# Mutating an antibody Fv against a peptidase C39-like protein

The target is a peptidase C39-like domain-containing protein from Phyllobacteriaceae.

Target sequence: MRLVKQLHRHLPDQGIYGDCARTVIACLLDLDPEDVPHAHRELAAGEQQEMHDAFLLDRGILRISIPVQIAEIEKALEWGAYYAKGMPYVLAGTSRTGVNHVVIAHGREIIWDPSLTDAGIIGPCDDGLYWFELLVRPL

Starting Fv, numbered sequentially along each chain: VH: EVQLVESGGGLVQPGGSLRLSCAASGFTFINAFMHWVRQAPGKGLEWVASIKLVTDETYYADSVKGRFTISADTSKNTAYLQMNSLRAEDTAVYYCARSWYVYGLEYWGQGTLVTVSS VL: DIQMTQSPSSLSASVGDRVTITCRASQSIYNFLAWYQQKPGKAPKLLIYSANRLRSGVPSRFSGSRSGTDFTLTISSLQPEDFATYYCQQDLSYPYTFGQGTKVEIK

Predicted starting complex, target first:
């Protein structure tokens, strides 16, 4: 796993779109962040997910995404630890900057935060859910 | 139990050097962010330096940049502050502290006094 | 650099009083703010992180809130063990900076 930071903060009022999602993919796959697709524009619902799913599928990788309705970050990490079975996993929630954000976790701990500010996760996403994600290779 | 224990403080003349140590236990050291914060007698808290152990990235207050060096030895679970070219205004209690992403300085040592005086 | 302006510098209060301490950032720091308690001769102790998150083991009479760049630490009913100096601190960007402190004294 590479330990790389985002190239862009999420500042859409300034035309800057945060790249935390492609950056965690780059970390987990040992890629350069610039080799993972990122849009420098507002995306339609589901468009980023479709773009990244296609990129991953070209590499023989599937992304499993599970929404979880839990209030407390510590319990979300316990849930992730149980389902990940010892694998690193992606956790999505709201960061200290108030935006939806993703980090890499292992067990009950955040092990890497791609944000330039170490913003972390303090609560569920704006939809009221944490998102737990695994990158897997099909048999 | 998390513990941080500072050592290496003492009396030193202006222009002298000291090396502070912060021995850590009770957590996975490589995953921590380690910090030095100082407090002059009767004054408030001043951040001095930080190291992110997983990446070895280091950061310094302008007042100490070029004179102080933060480092760590992960085989000893110990962080260090090398202080060179000491000045009277460096006189303070020096605390080491640990943080972790959204958590501020969660754990603190008890501090070690550095006195810079002729 | 981000300046943290803390007020008041000191206050006198009685056990049972509601105490409010404020801290203002010179620019937006989002929720990158922590509150510490320090007793004489002791290291500081984290109370609140991420502006309003209570550290485990800290009594529920402590709370934090944010309105823009203004941050507030509230003690709902002051206890004898709460007489101390309180500091805010931002951790958005280096250099990390503290407020100058608020000393809470027995009336």
């Amino acid at each position: 796993m590479r330990l790389v930071k985002q190239l862009h903060r999420h500042l859409p009022d300034q035309g800057i779109y945060g790249d935390c999602a492609r950056t965690v993919i780059a970390c987990l796959l040992d890629l350069d962040p610039e080799d993972v697709p990122h849009a420098h524009r507002e995306l339609a619902a589901g468009e980023q997910q479709e773009m990244h799913d296609a990129f991953l599928l070209d590499r023989g990788i599937l992304r499993i995404s599970i929404p979880v309705q839990i209030a407390e970050i510590e319990k979300a990490l316990e849930w992730g630890a149980y389902y990940a079975k010892g694998m690193p996993y992606v956790l999505a929630g709201t960061s200290r900057t108030g935006v939806n954000h993703v980090v890499i976790a292992h067990g009950r701990e955040i092990i890497w935060d791609p944000s330039l500010t170490d913003a972390g996760i303090i609560g569920p996403c704006d939809d009221g859910l944490y998102w737990f994600e695994l990158l897997v290779r099909p048999l | 139990e998390v513990q941080l224990v500072e050592s290496g403080g003492g009396l030193v003349q202006p222009g002298g050097s000291l090396r502070l140590s912060c021995a850590a236990s009770g957590f996975t050291f490589i995953n921590a962010f380690m910090h030095w914060v100082r407090q002059a007698p009767g004054k408030g808290l001043e951040w001095v330096a930080s190291i992110k152990l997983v990446t070895d990235e280091t950061y310094y207050a302008d007042s100490v940049k070029g004179r102080f060096t933060i480092s760590a030895d992960t085989s000893k679970n110990t962080a260090y502050l090398q202080m060179n070219s000491l000045r009277a205004e460096d006189t303070a209690v020096y605390y080491c502290a640990r943080s972790w992403y959204v958590y501020g300085l969660e754990y603190w040592g008890q501090g070690t006094l550095v006195t810079v005086s002729s | 650099d981000i300046q943290m302006t803390q007020s008041p510098s000191s206050l006198s209060a009685s056990v049972g009083d509601r105490v409010t301490i404020t801290c203002r950032a010179s620019q937006s720091i989002y929720n990158f703010l922590a509150w510490y308690q320090q007793k004489p001769g002791k290291a500081p102790k984290l109370l609140i992180y991420s502006a309003n998150r209570l550290r485990s083991g800290v009594p529920s009479r402590f709370s934090g809130s944010r309105s823009g760049t203004d941050f507030t630490l509230t003690i709902s009913s002051l206890q004898p063990e709460d007489f101390a100096t309180y500091y805010c601190q931002q951790d958005l960007s280096y250099p990390y900076t503290f407020g100058q402190g608020t000393k809470v004294e027995i009336k």

All structures and binding outcomes here are computed, not measured.

## 1. Heavy Val102Pro

Heavy Val102, in CDR-H3, rests against target Arg96, Gly120 and Ile122. What does proline do here?

Prediction: The modelled interaction gets stronger, and this mutant becomes the running best. Proline contacts target Ile121 and Ile122, and its backbone hydrogen-bonds to Arg96. Its ring may steady the loop against the isoleucines.

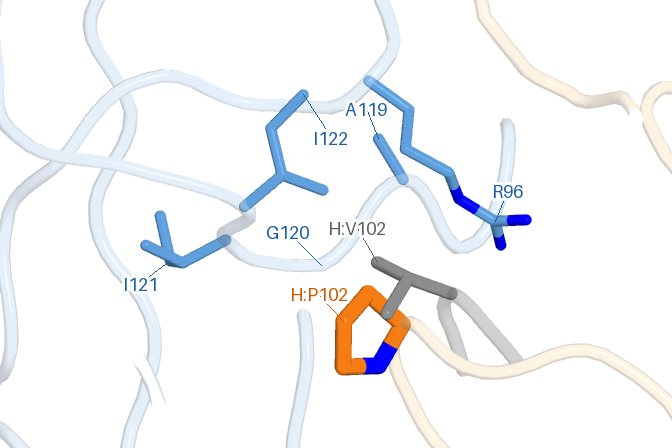
Heavy Val102Pro, old side chain gray and new orange, with target Arg96 and Ala119 to Ile122 in blue. Throughout, dashed lines are the polar contacts of just the one model drawn; the description keeps to bonds found in a majority of the models.

## 2. Heavy Asn31Tyr

Heavy Asn31, in CDR-H1, only grazes target Glu109 and Ile111. How does a larger, aromatic residue fare?

Prediction: Predicted affinity is lower. Tyrosine reaches target Ile111, while heavy Trp100 shifts from Ile111 to Glu109, so the new ring may displace a more useful contact.

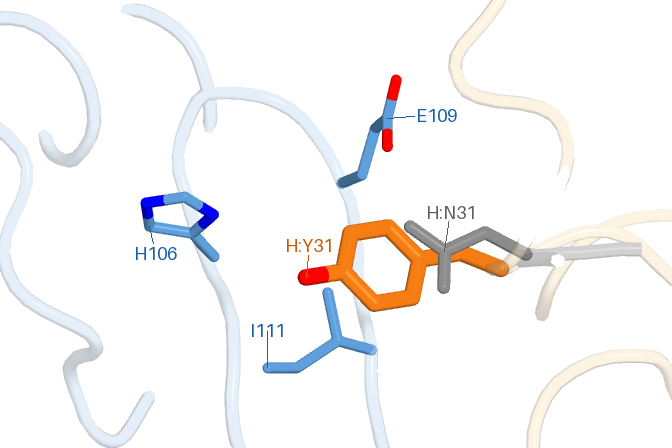
Heavy Asn31Tyr beside target His106, Glu109 and Ile111.

## 3. Light Phe32Thr + light Asp91Asn

Light Phe32 (CDR-L1) contacts target Arg96, Thr97, Thr117 and Ala119, and light Asp91 (CDR-L3) forms a salt bridge with Arg96. What if both change?

Prediction: The pair is predicted to weaken binding greatly, and the complex cannot be modelled reliably. Losing the ring, the negative charge or both could be responsible.

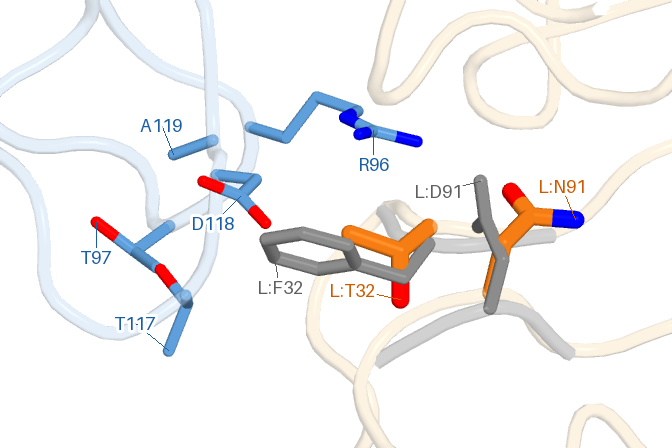
Light Phe32Thr + light Asp91Asn, overlaid on the earlier pose, near target Arg96, Thr97 and Thr117.

## 4. Heavy Tyr103Phe

Heavy Tyr103, in CDR-H3, hydrogen-bonds to target Glu74. What follows from removing its hydroxyl?

Prediction: The mutant is inferior by the score. Phenylalanine still touches target Glu74, but the lost hydrogen bond probably suits a carboxylate better. Heavy Trp100 also trades target Ile111 for Glu109.

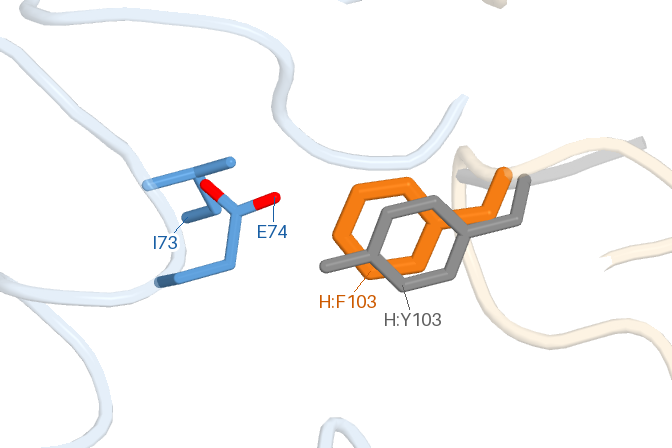
Heavy Tyr103Phe with target Ile73 and Glu74.

## 5. Heavy Tyr101Lys

Heavy Tyr101, in CDR-H3, lies against target Ile110, Asp113 and Asp118. How does a positive charge do here?

Prediction: The modelled interaction gets weaker. Of those partners lysine keeps only Asp118, and it sits near target Arg96. Lost packing and repulsion from the arginine likely outweigh any attraction to the aspartates.

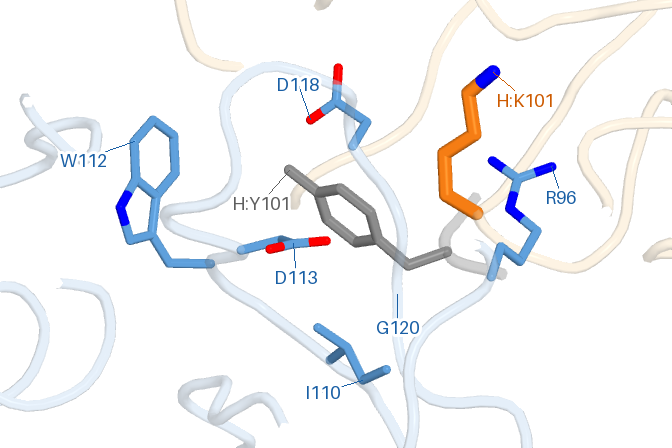
Heavy Tyr101Lys among target Arg96, Ile110, Asp113 and Asp118.

## 6. Heavy Tyr101Lys + heavy Pro102Thr

Heavy Tyr101 touches target Ile110, Asp113 and Asp118, while heavy Pro102 meets Arg96, Ile121 and Ile122. What happens when threonine accompanies the lysine?

Prediction: Predicted affinity is far lower than for the running best, with no trustworthy pose. A more flexible loop may compound the cost of lysine.

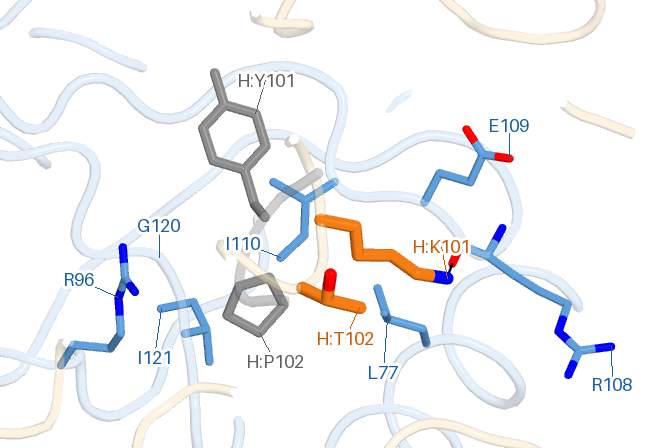
Heavy Tyr101Lys + heavy Pro102Thr with target Arg96, Ile110 and Ile121.

## 7. Heavy Arg98Lys + light Ser50Tyr

Heavy Arg98 (CDR-H3) brushes target Glu109, and light Ser50 (CDR-L2) sits against target Arg96. What comes of pairing a conservative mutation with a bulky one?

Prediction: This mutant is far inferior by the score, and its placement is uncertain. Tyrosine might crowd target Arg96, but neither mutation is tested alone.

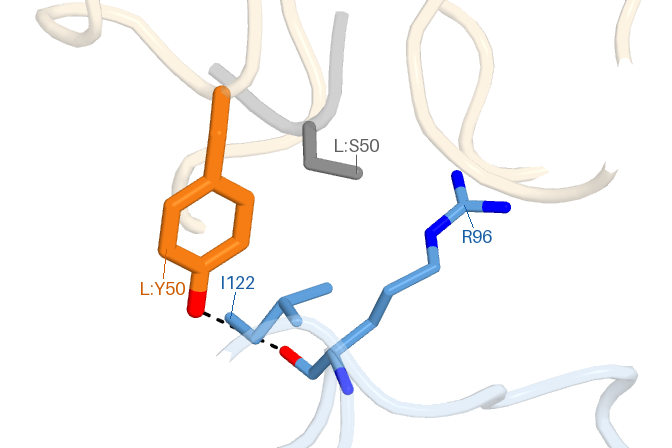
Light Ser50Tyr near target Arg96 and Ile122.

## 8. Heavy Tyr101Val + light Phe32Leu

Heavy Tyr101 covers target Ile110, Asp113 and Asp118, and light Phe32 covers Arg96, Thr97, Thr117 and Ala119. Can aliphatic side chains replace these rings?

Prediction: The modelled interaction gets much weaker, and no dependable pose emerges. The smaller residues may leave gaps, though their effects cannot be separated.

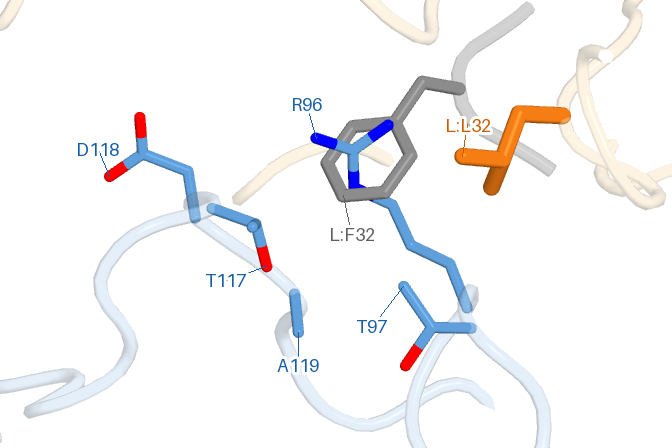
Light Phe32Leu with target Arg96, Thr97, Thr117 and Ala119.

## 9. Light Ser50Pro

Light Ser50 touches target Arg96. How does proline fare in this loop?

Prediction: It is predicted to weaken binding sharply, despite adding contact with target Ile122 and a salt bridge from light Arg55 to target Glu74. Light Tyr30 loses its hydrogen bond to target Arg9, and light Asn31 loses part of its hold on Arg96. Proline probably disturbs how neighbouring CDR-L1 sits.

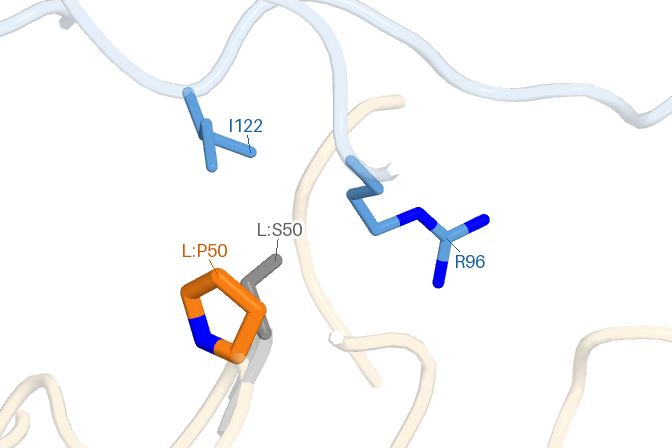
Light Ser50Pro beside target Arg96 and Ile122.

## 10. Light Phe32Tyr

Light Phe32 nestles among target Arg96, Thr97, Thr117 and Ala119. What does adding a hydroxyl do?

Prediction: Predicted affinity is about the same, and phenylalanine stays. Tyrosine keeps the packing and adds hydrogen bonding to target Thr117, which perhaps only repays the cost of taking the hydroxyl out of water.

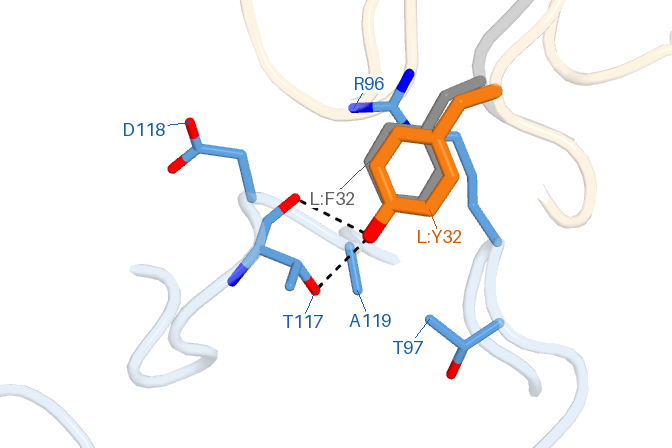
Light Phe32Tyr among target Arg96, Thr97, Thr117 and Ala119.

## 11. Heavy Trp100Phe

Heavy Trp100, in CDR-H3, lies on target Ile110 and Ile111 and hydrogen-bonds to the Ile110 backbone. How does a smaller ring compare?

Prediction: It is inferior by the score. Phenylalanine touches target Glu109 and Ile110 but misses Ile111 and cannot donate the hydrogen bond. Both losses plausibly matter.

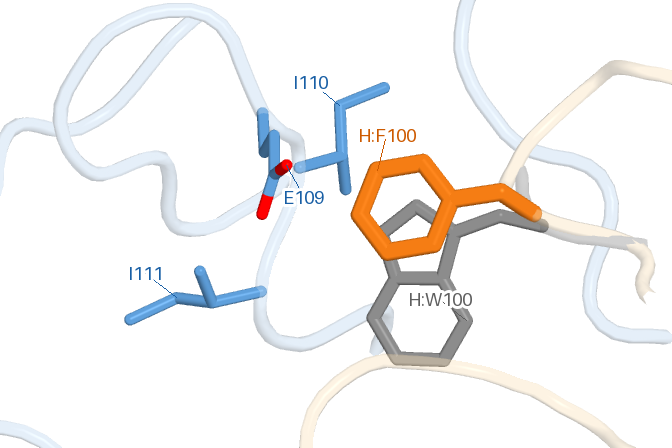
Heavy Trp100Phe against target Glu109, Ile110 and Ile111.

## 12. Light Arg53Leu + light Leu92Tyr

Light Arg53 (CDR-L2) hydrogen-bonds to the backbone of target Ile122, and light Leu92 (CDR-L3) contacts target Thr117. What does changing both do?

Prediction: The pair is predicted to strengthen binding and joins the running best. Leucine rests against target Ile122, while tyrosine keeps Thr117 and hydrogen-bonds to target Arg9. The nonpolar match, the new bond or both may account for the gain.

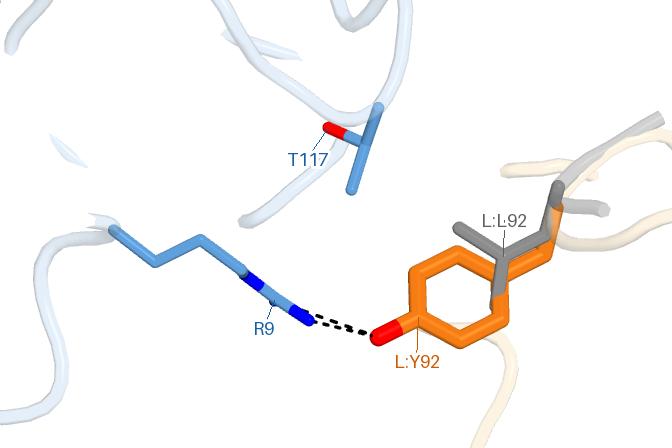
Light Leu92Tyr with target Arg9 and Thr117.

## 13. Light Phe32His

Light Phe32 still contacts target Arg96, Thr97, Thr117 and Ala119. Does a smaller, polar ring suit this spot?

Prediction: The modelled interaction gets weaker. Histidine hydrogen-bonds to target Thr117 but loses Thr97. As with tyrosine, ring coverage seems to count for more than added hydrogen bonds.

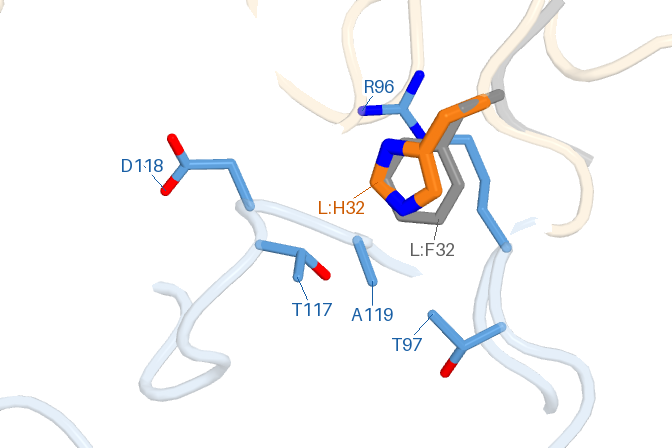
Light Phe32His near target Arg96, Thr97, Thr117 and Ala119.

## 14. Heavy Val54Asn

Heavy Val54, in CDR-H2, leans on target Leu3 and Trp112. What happens with a polar amide?

Prediction: Predicted affinity is higher, and the mutation enters the running best. Asparagine only skims target Leu3, Ile111 and Trp112, so the contacts do not explain the gain.

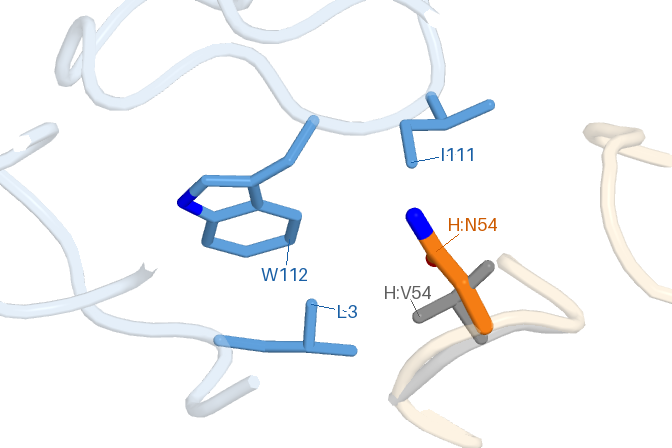
Heavy Val54Asn beside target Leu3, Ile111 and Trp112.

## 15. Light Ser50Glu

Light Ser50 adjoins target Arg96. What does a negative charge do next to this arginine?

Prediction: Glutamate is predicted to weaken binding severely, leaving no reliable pose. Together with the tyrosine and proline mutants, this suggests that a small residue with an unconstrained backbone matters more here than charge pairing.

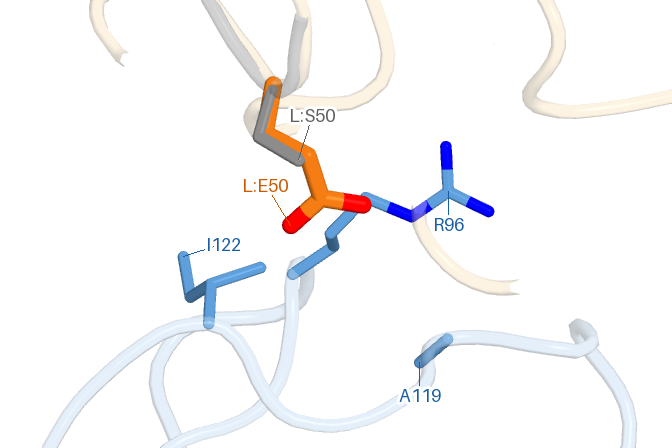
Light Ser50Glu, overlaid on the earlier pose, with target Arg96, Ala119 and Ile122.

## 16. Heavy Phe33His

Heavy Phe33, in CDR-H1, now makes only glancing contact with target Asp118. How does histidine compare?

Prediction: The mutant is inferior by the score. Histidine likewise just grazes target Asp118, but heavy Trp100 moves its packing from target Ile110 and Ile111 to Glu109, suggesting an indirect cost.

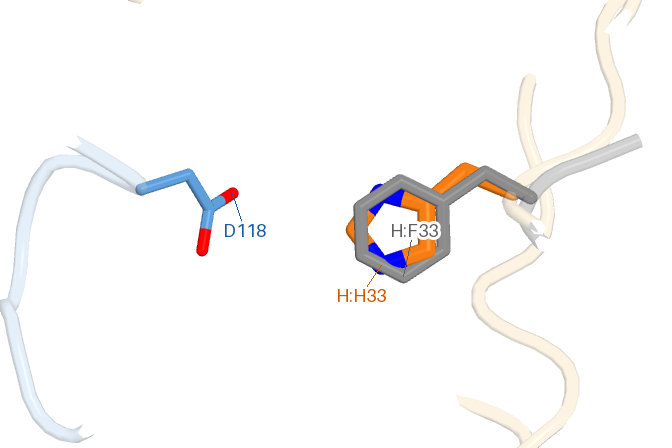
Heavy Phe33His near target Asp118.

## 17. Heavy Pro102Val

Heavy Pro102 sits on target Ile121 and Ile122. What does restoring valine do in this altered background?

Prediction: Predicted affinity is lower, so proline stays. Valine again contacts target Arg96, Gly120 and Ile122 but not Ile121, consistent with proline helping through that contact or its rigidity.

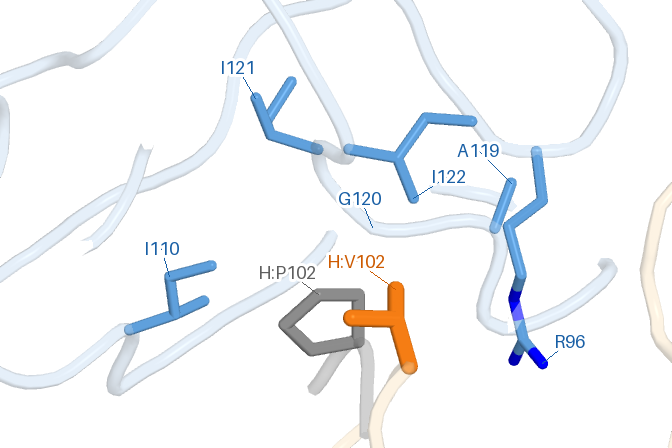
Heavy Pro102Val with target Arg96, Gly120, Ile121 and Ile122.

## The overall best and what the target wants

The overall best carries heavy Val54Asn + heavy Val102Pro + light Arg53Leu + light Leu92Tyr. Its predicted affinity is far higher than the starting design's, and its interface is confidently modelled.

Final sequence: VH: EVQLVESGGGLVQPGGSLRLSCAASGFTFINAFMHWVRQAPGKGLEWVASIKLNTDETYYADSVKGRFTISADTSKNTAYLQMNSLRAEDTAVYYCARSWYPYGLEYWGQGTLVTVSS VL: DIQMTQSPSSLSASVGDRVTITCRASQSIYNFLAWYQQKPGKAPKLLIYSANLLRSGVPSRFSGSRSGTDFTLTISSLQPEDFATYYCQQDYSYPYTFGQGTKVEIK

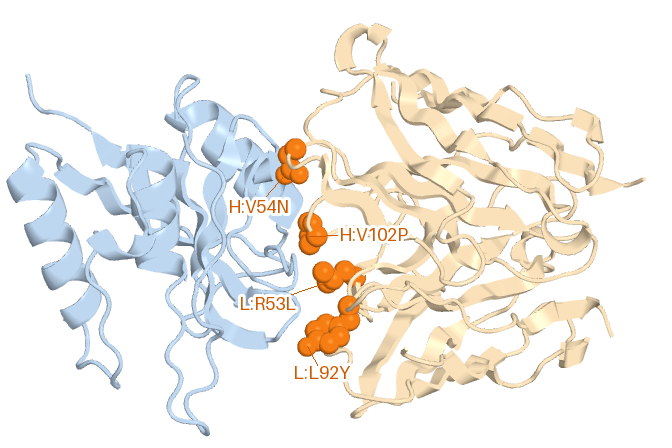
The final complex, with the target pale blue, the binder pale orange and mutated side chains as orange spheres.

Around target Arg96, the predictions favor a six-membered aromatic ring at light 32 and a small serine at light 50, alongside the light Asp91 salt bridge and hydrogen bonds from light Asn31. In CDR-H3 they favor heavy Trp100 on the target strand at Ile110 and Ile111, heavy Tyr101 across Ile110, Asp113 and Asp118, heavy Pro102 on Ile121 and Ile122, and the hydroxyl of heavy Tyr103.

Light Leu53 on target Ile122 and light Tyr92 at target Arg9 are favored as a pair, and heavy Asn54 for unclear reasons. The predictions disfavor shrinking the interface aromatics, placing lysine at heavy 101 near target Arg96, enlarging or stiffening light 50, and mutations that draw heavy Trp100 away from target Ile111.